# Minibinder design against bacterial AP-4-A phosphorylase

Target, AP-4-A phosphorylase: MTSIKTDKECPFCSIAEDREVICESAGALAIPDHYPISPGHTLIIPRKHIPDYFEFTGAEQQELWQLVNRCKAILTERYHPDGFNVGINVGPAAGQTILHAHIHLIPRYMGDVENPRGGIRHTIPGKGYY

Starting minibinder: SEMEELLAQAEELYGRVSRYVEEESGESKARFEKLRAKVRSFHKHMSEMVEETETEEEYQWLVDMARRMLKGLQEMFEENRREAAAQ

A model of the two together, with the target as the first chain:
């Protein structure tokens, strides 16, 4: 049987025991982003090592979003945000660097940027303001 | 430091909001309670994030963001005050 060495080197396949786990389910867990862009920036991570979110089954995808909902409630009580951005980077053209699927749950606060108009459209620089 | 100054302003705002929580009732009290929680959260989490900064650029980015967020909290306070005065 071939060893999957990338799994042992994947930071999401083996979460360090001293990492905070915000909430979890049988197939997924939520942890703080190591490089947060806002207070409470969280990653929801399926336990399976599959890079492409779209390769998960409908049931697996539903479990991920149920965990996002639970995590959003926890973050709301802890951080009191004014909003959220939720997103997934799938593939290198979208900036995926860790080849293990993960959902970004990013709390947002009035004033955290000068002009939030456009939201996710800013993932392509210069295209957020319309 | 710039962050310490912003956190001190947040502490002052917390005190001002707390007085309104004690004096107001109904929906007005609920709005000030929500704002008080936001100010406390801002103070706690900005304190934590600044300790994690590793470069001067990261520090300045955080300070700029914190300054704008604090301004937003101050504006929410003034809006809550205007609504309370209208009742």

All structures here are computed models of the target with its binder, and the binding outcomes are predictions drawn from them, not measurements.

1. The replacement G15R leaves predicted affinity about the same. Position 15 lies in binder helix 1, where neither glycine nor the much longer arginine keeps in contact with the target. The starting design remains the parent sequence, on which the next variant is built.

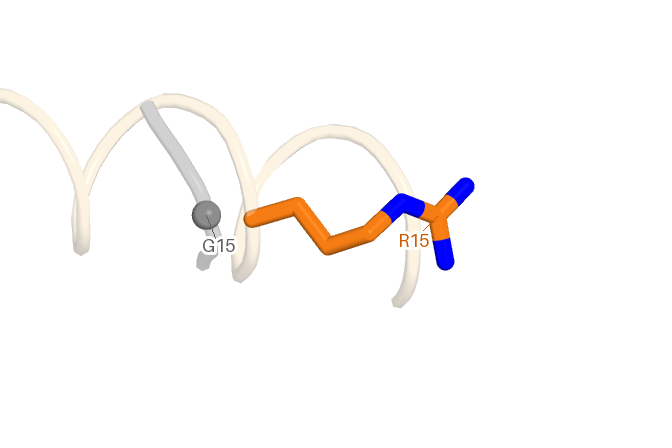
G15R in close-up, with the old side chain gray and the new one orange; target residues, otherwise blue, are too distant to be drawn. Each close-up shows one of several predicted models, with close polar atoms joined by dashes; some don't hold up in repeat predictions, and the text doesn't count them.

2. With M69R, in binder helix 3, computed binding goes down. Methionine rests against target Y109 and D112, and arginine keeps those contacts while adding target G111. Elsewhere, binder K38 gains a hydrogen bond to the backbone of target P81, but binder M46 and M49 lose contact with target P39 and S38, respectively. The charged side chain may shift how helix 2 sits, and the parent sequence keeps M69.

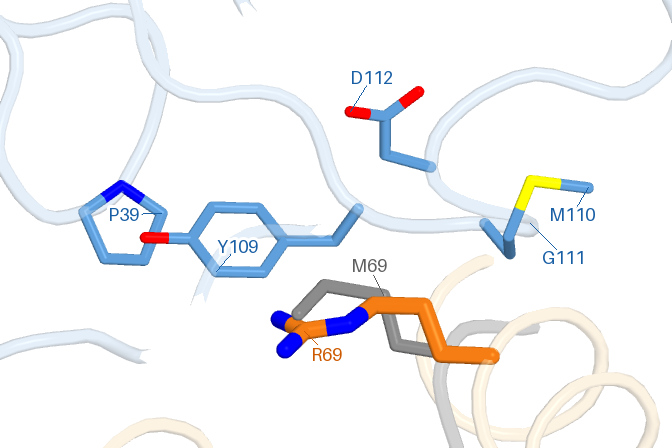
M69R with target P39, Y109, M110, G111 and D112.

3. E11R makes no appreciable difference to computed binding. It reverses a charge in binder helix 1, but neither side chain has a lasting partner on the target. The replacement is not carried forward.

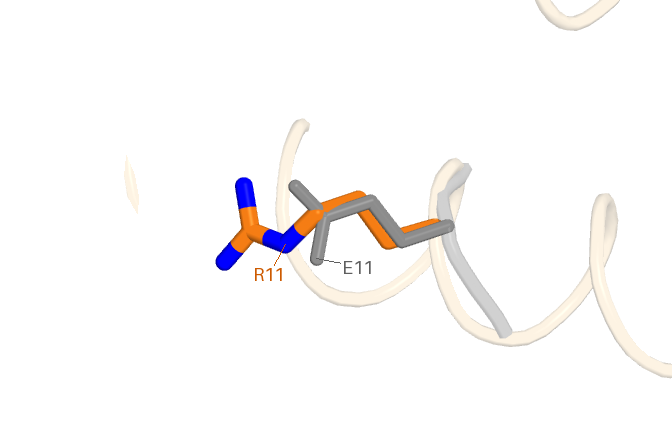
E11R, with no target residue near enough to draw.

4. For R68Q, in binder helix 3, predicted affinity falls sharply. Arginine hydrogen-bonds to the backbone of target G111 and D112 and lies against G111, V113 and E114 in the same loop. The variant cannot be placed reliably on the target. Glutamine is shorter and neutral, so it probably cannot reproduce this hold on the loop, and R68 stays.

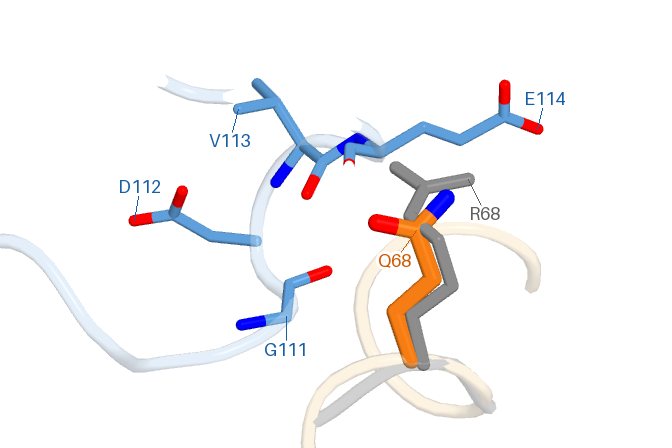
R68Q, overlaid on the parent's pose, with target G111, D112, V113 and E114.

5. M69L sends computed binding far down. The binder's methionine contacts target Y109 and D112, whereas the leucine variant yields no trustworthy arrangement of the complex. Both residues are hydrophobic, which suggests that methionine's flexible, unbranched shape matters here. The parent sequence is unchanged.

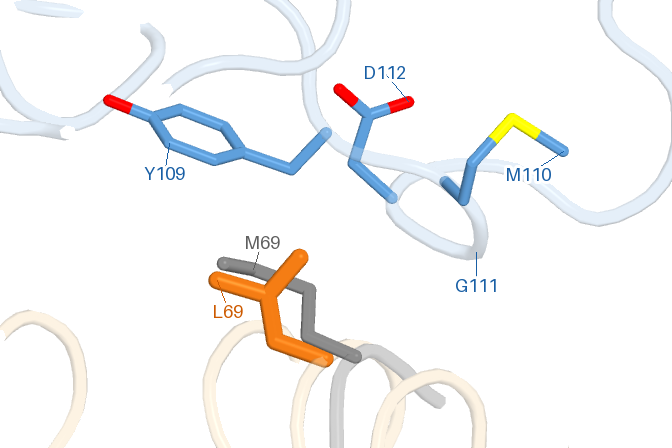
M69L beside target Y109, M110, G111 and D112.

6. A37Y, in binder helix 2, brings a steep fall in predicted affinity. Alanine sits against target H80, and with tyrosine the binder's placement becomes uncertain. A large aromatic ring may not fit where a methyl group already reaches the target, so A37 is retained.

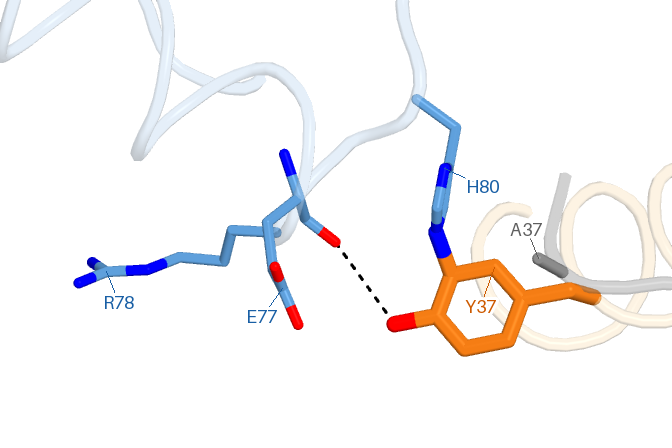
A37Y with target E77, R78 and H80.

7. With K38R, computed binding goes down a long way. This lysine in binder helix 2 forms a salt bridge with target D82 and a hydrogen bond to the backbone of target H80. Arginine preserves the charge, yet no dependable model of the complex results. Its broad, flat guanidinium group may suit the site less well than lysine's compact amine, and K38 stays.

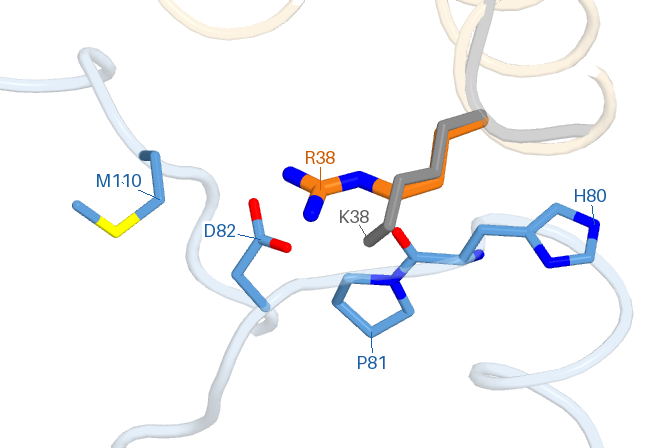
K38R, superimposed on the parent's pose, with target H80, P81, D82 and M110.

8. M49G makes predicted affinity fall. The methionine, in binder helix 2, covers target loop residues S38 and P39, and without it the binding position is poorly defined. Glycine removes the side chain and tends to loosen helices, either of which could account for the loss. The variant is set aside.

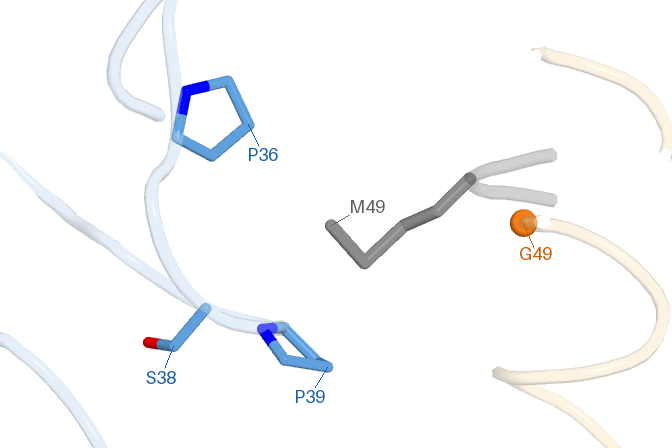
M49G near target P36, S38 and P39.

9. For M46Y, also in binder helix 2, computed binding goes down steeply. Methionine leans on target P39, while the tyrosine variant has no convincing placement from which to read contacts. The rigid ring may be too bulky beside the proline. The parent sequence keeps M46.

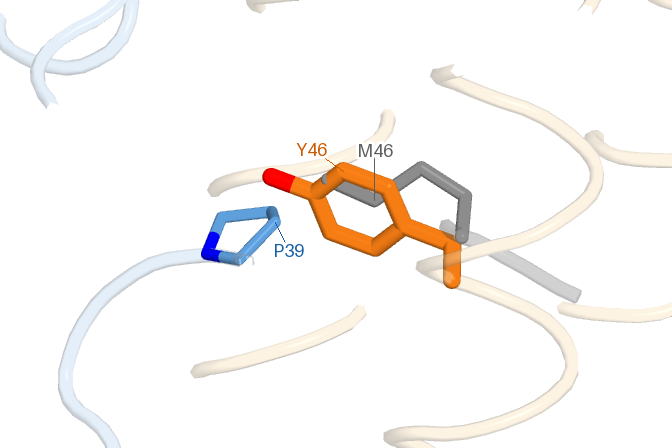
M46Y next to target P39.

10. With E58R, in binder helix 3, predicted affinity rises sharply. Glutamate has no persistent target contact, but arginine forms a hydrogen bond to the backbone of target P36. Its length and ability to donate to a carbonyl oxygen probably give the binder a new anchor on this loop. The gain comes even though binder M46 eases away from target P39. This variant becomes the parent sequence.

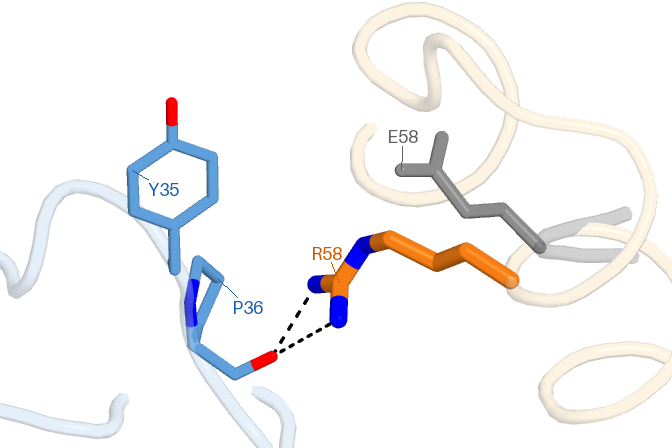
E58R with target Y35 and P36.

11. M46I leaves computed binding essentially level. In the new parent sequence, binder M46 only grazes target P39, and isoleucine does the same. Such a marginal contact seems to tolerate another aliphatic residue of similar size. The replacement is not adopted.

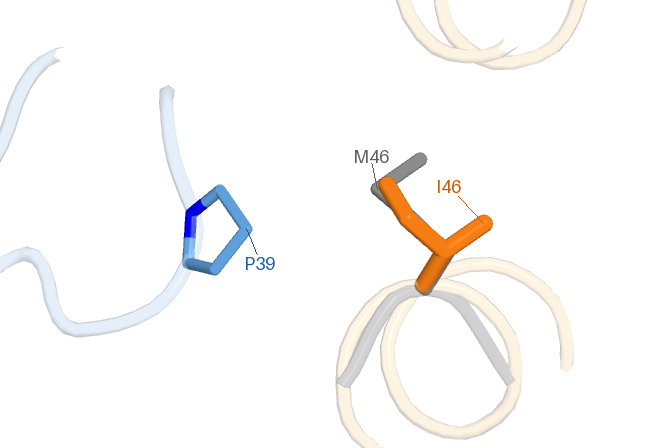
M46I next to target P39.

12. When W61S is made in binder helix 3, predicted affinity falls. Tryptophan lies against target I37, whereas the small, polar serine holds no stable contact. The hydrogen bond from binder R58 to target P36 also disappears. The indole ring plausibly supplies hydrophobic contact while steadying that nearby bond, and W61 is kept.

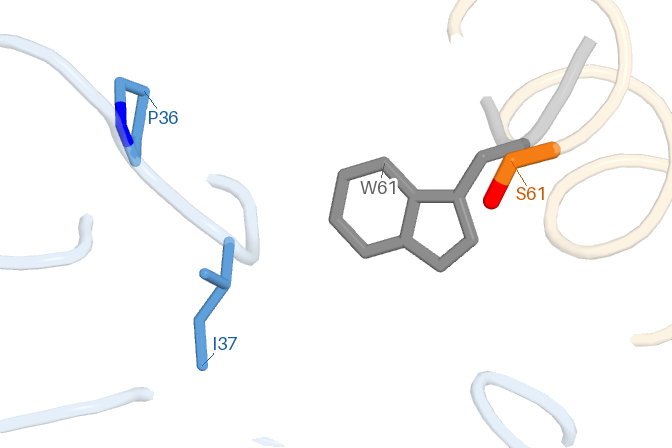
W61S with target P36 and I37.

13. R68K takes computed binding down. Lysine retains the positive charge but only brushes target G111, V113 and E114, and it lacks arginine's hydrogen bonds to the backbone of target G111 and D112. Together with R68Q, this suggests that the loop favors the reach and hydrogen-bonding geometry of arginine. R68 remains in the parent sequence.

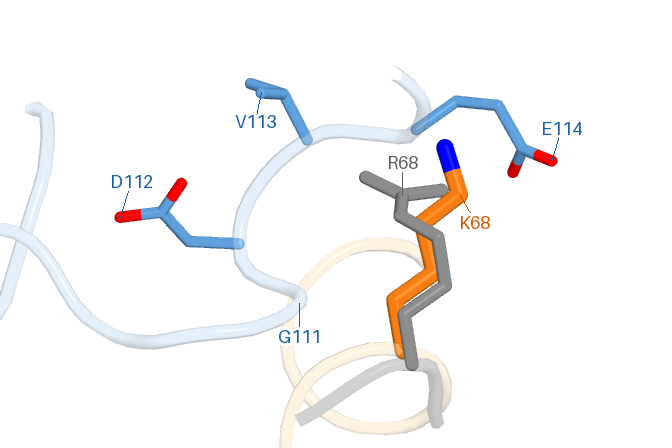
R68K alongside target G111, D112, V113 and E114.

14. With G72A, in binder helix 3, computed binding goes up. Glycine makes no sustained contact, while alanine's methyl group meets target M110, and binder M69 now also reaches target G111. The methyl probably fills a small gap beside a hydrophobic side chain, and alanine may also stabilize the helix. G72A joins E58R in the parent sequence.

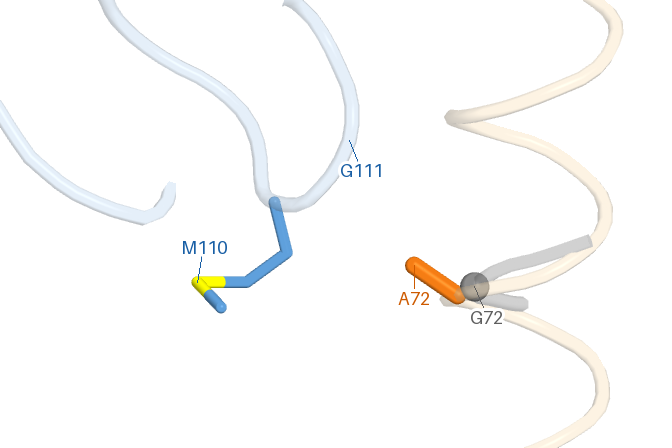
G72A with target M110 and G111.

15. For H45W, in binder helix 2, predicted affinity falls a long way. Histidine touches both target P39 and Y79, whereas tryptophan lies along target P36, I37, S38 and P39. Binder K34 and K38 gain contact with target H80. However, binder S41 loses its packing against target Y79 and its hydrogen bond to that residue's backbone, and binder M49 loses a contact with target P36. The larger ring appears to shift the helix at a cost that the new contacts do not repay, so H45 stays.

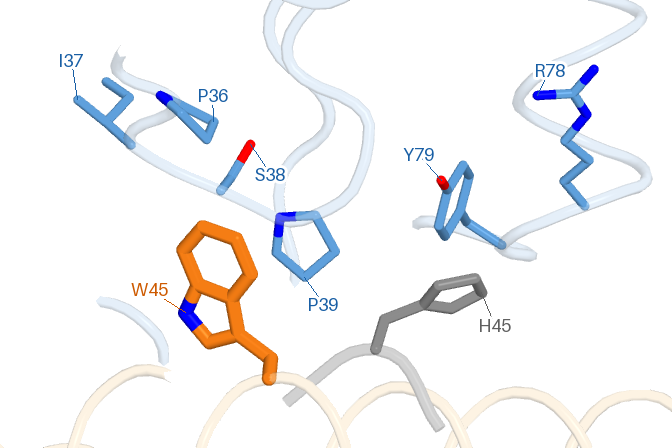
H45W with target P36, I37, S38, P39, R78 and Y79.

16. M69R, now made on the parent sequence carrying E58R/G72A, drives computed binding far down. Arginine contacts target Y109, G111 and D112, just as methionine does. Binder K38 again gains a hydrogen bond to the backbone of target P81, while binder M49 parts from target P36. These small changes do not readily explain so large a drop, though confining a charge at the interface may contribute. The variant is discarded.

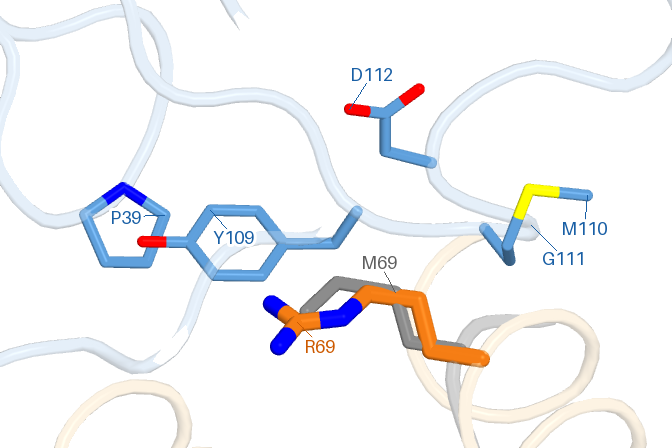
M69R on the E58R/G72A parent, with target P39, Y109, M110, G111 and D112.

The best design overall is E58R/G72A, whose interface is modelled with confidence and whose predicted affinity is far above that of the starting design.

Final sequence: SEMEELLAQAEELYGRVSRYVEEESGESKARFEKLRAKVRSFHKHMSEMVEETETEERYQWLVDMARRMLKALQEMFEENRREAAAQ

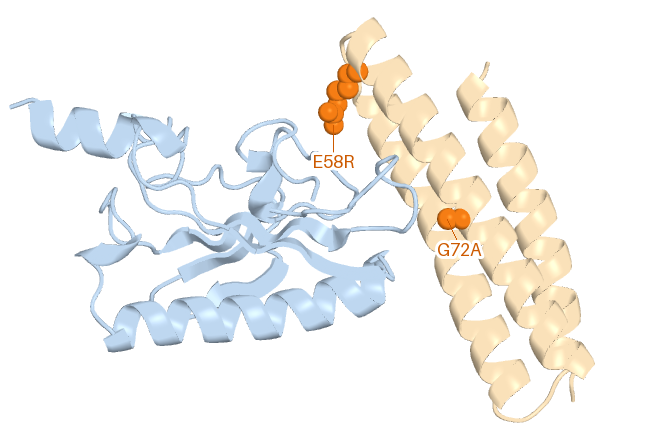
The whole final complex, with the target pale blue, the binder pale orange and the side chains of E58R/G72A as orange spheres.

The predictions favor a binder that holds this mostly loop-built site with helices 2 and 3, combining hydrogen bonds to the target backbone with closely fitted packing. On the polar side, they favor arginine at binder position 58 for target P36, arginine at 68 for target G111 and D112, and lysine at 38 for target H80 and D82. Binder S41 also bonds to the backbone of target Y79, although no replacement tests it.

For packing, the preferred binder residues are the large aromatic W61 against target I37, the flexible M49 and M69 against the target loops around P39 and Y109, and the medium-sized H45 between target P39 and Y79. Alanine suits binder positions 37 and 72, facing target H80 and M110. Binder M65 and M76 contact target D112 and M110, respectively, but are untested.

The predictions argue against large rings at binder positions 37, 45 and 46, against cutting back the side chains at 49 and 61, and against arginine at 69 or glutamine at 68. Even the conservative replacements K38R, R68K and M69L lower predicted affinity, so matching charge or hydrophobicity alone appears insufficient. Arginine at binder position 11 or 15, away from the target, offers no computed benefit.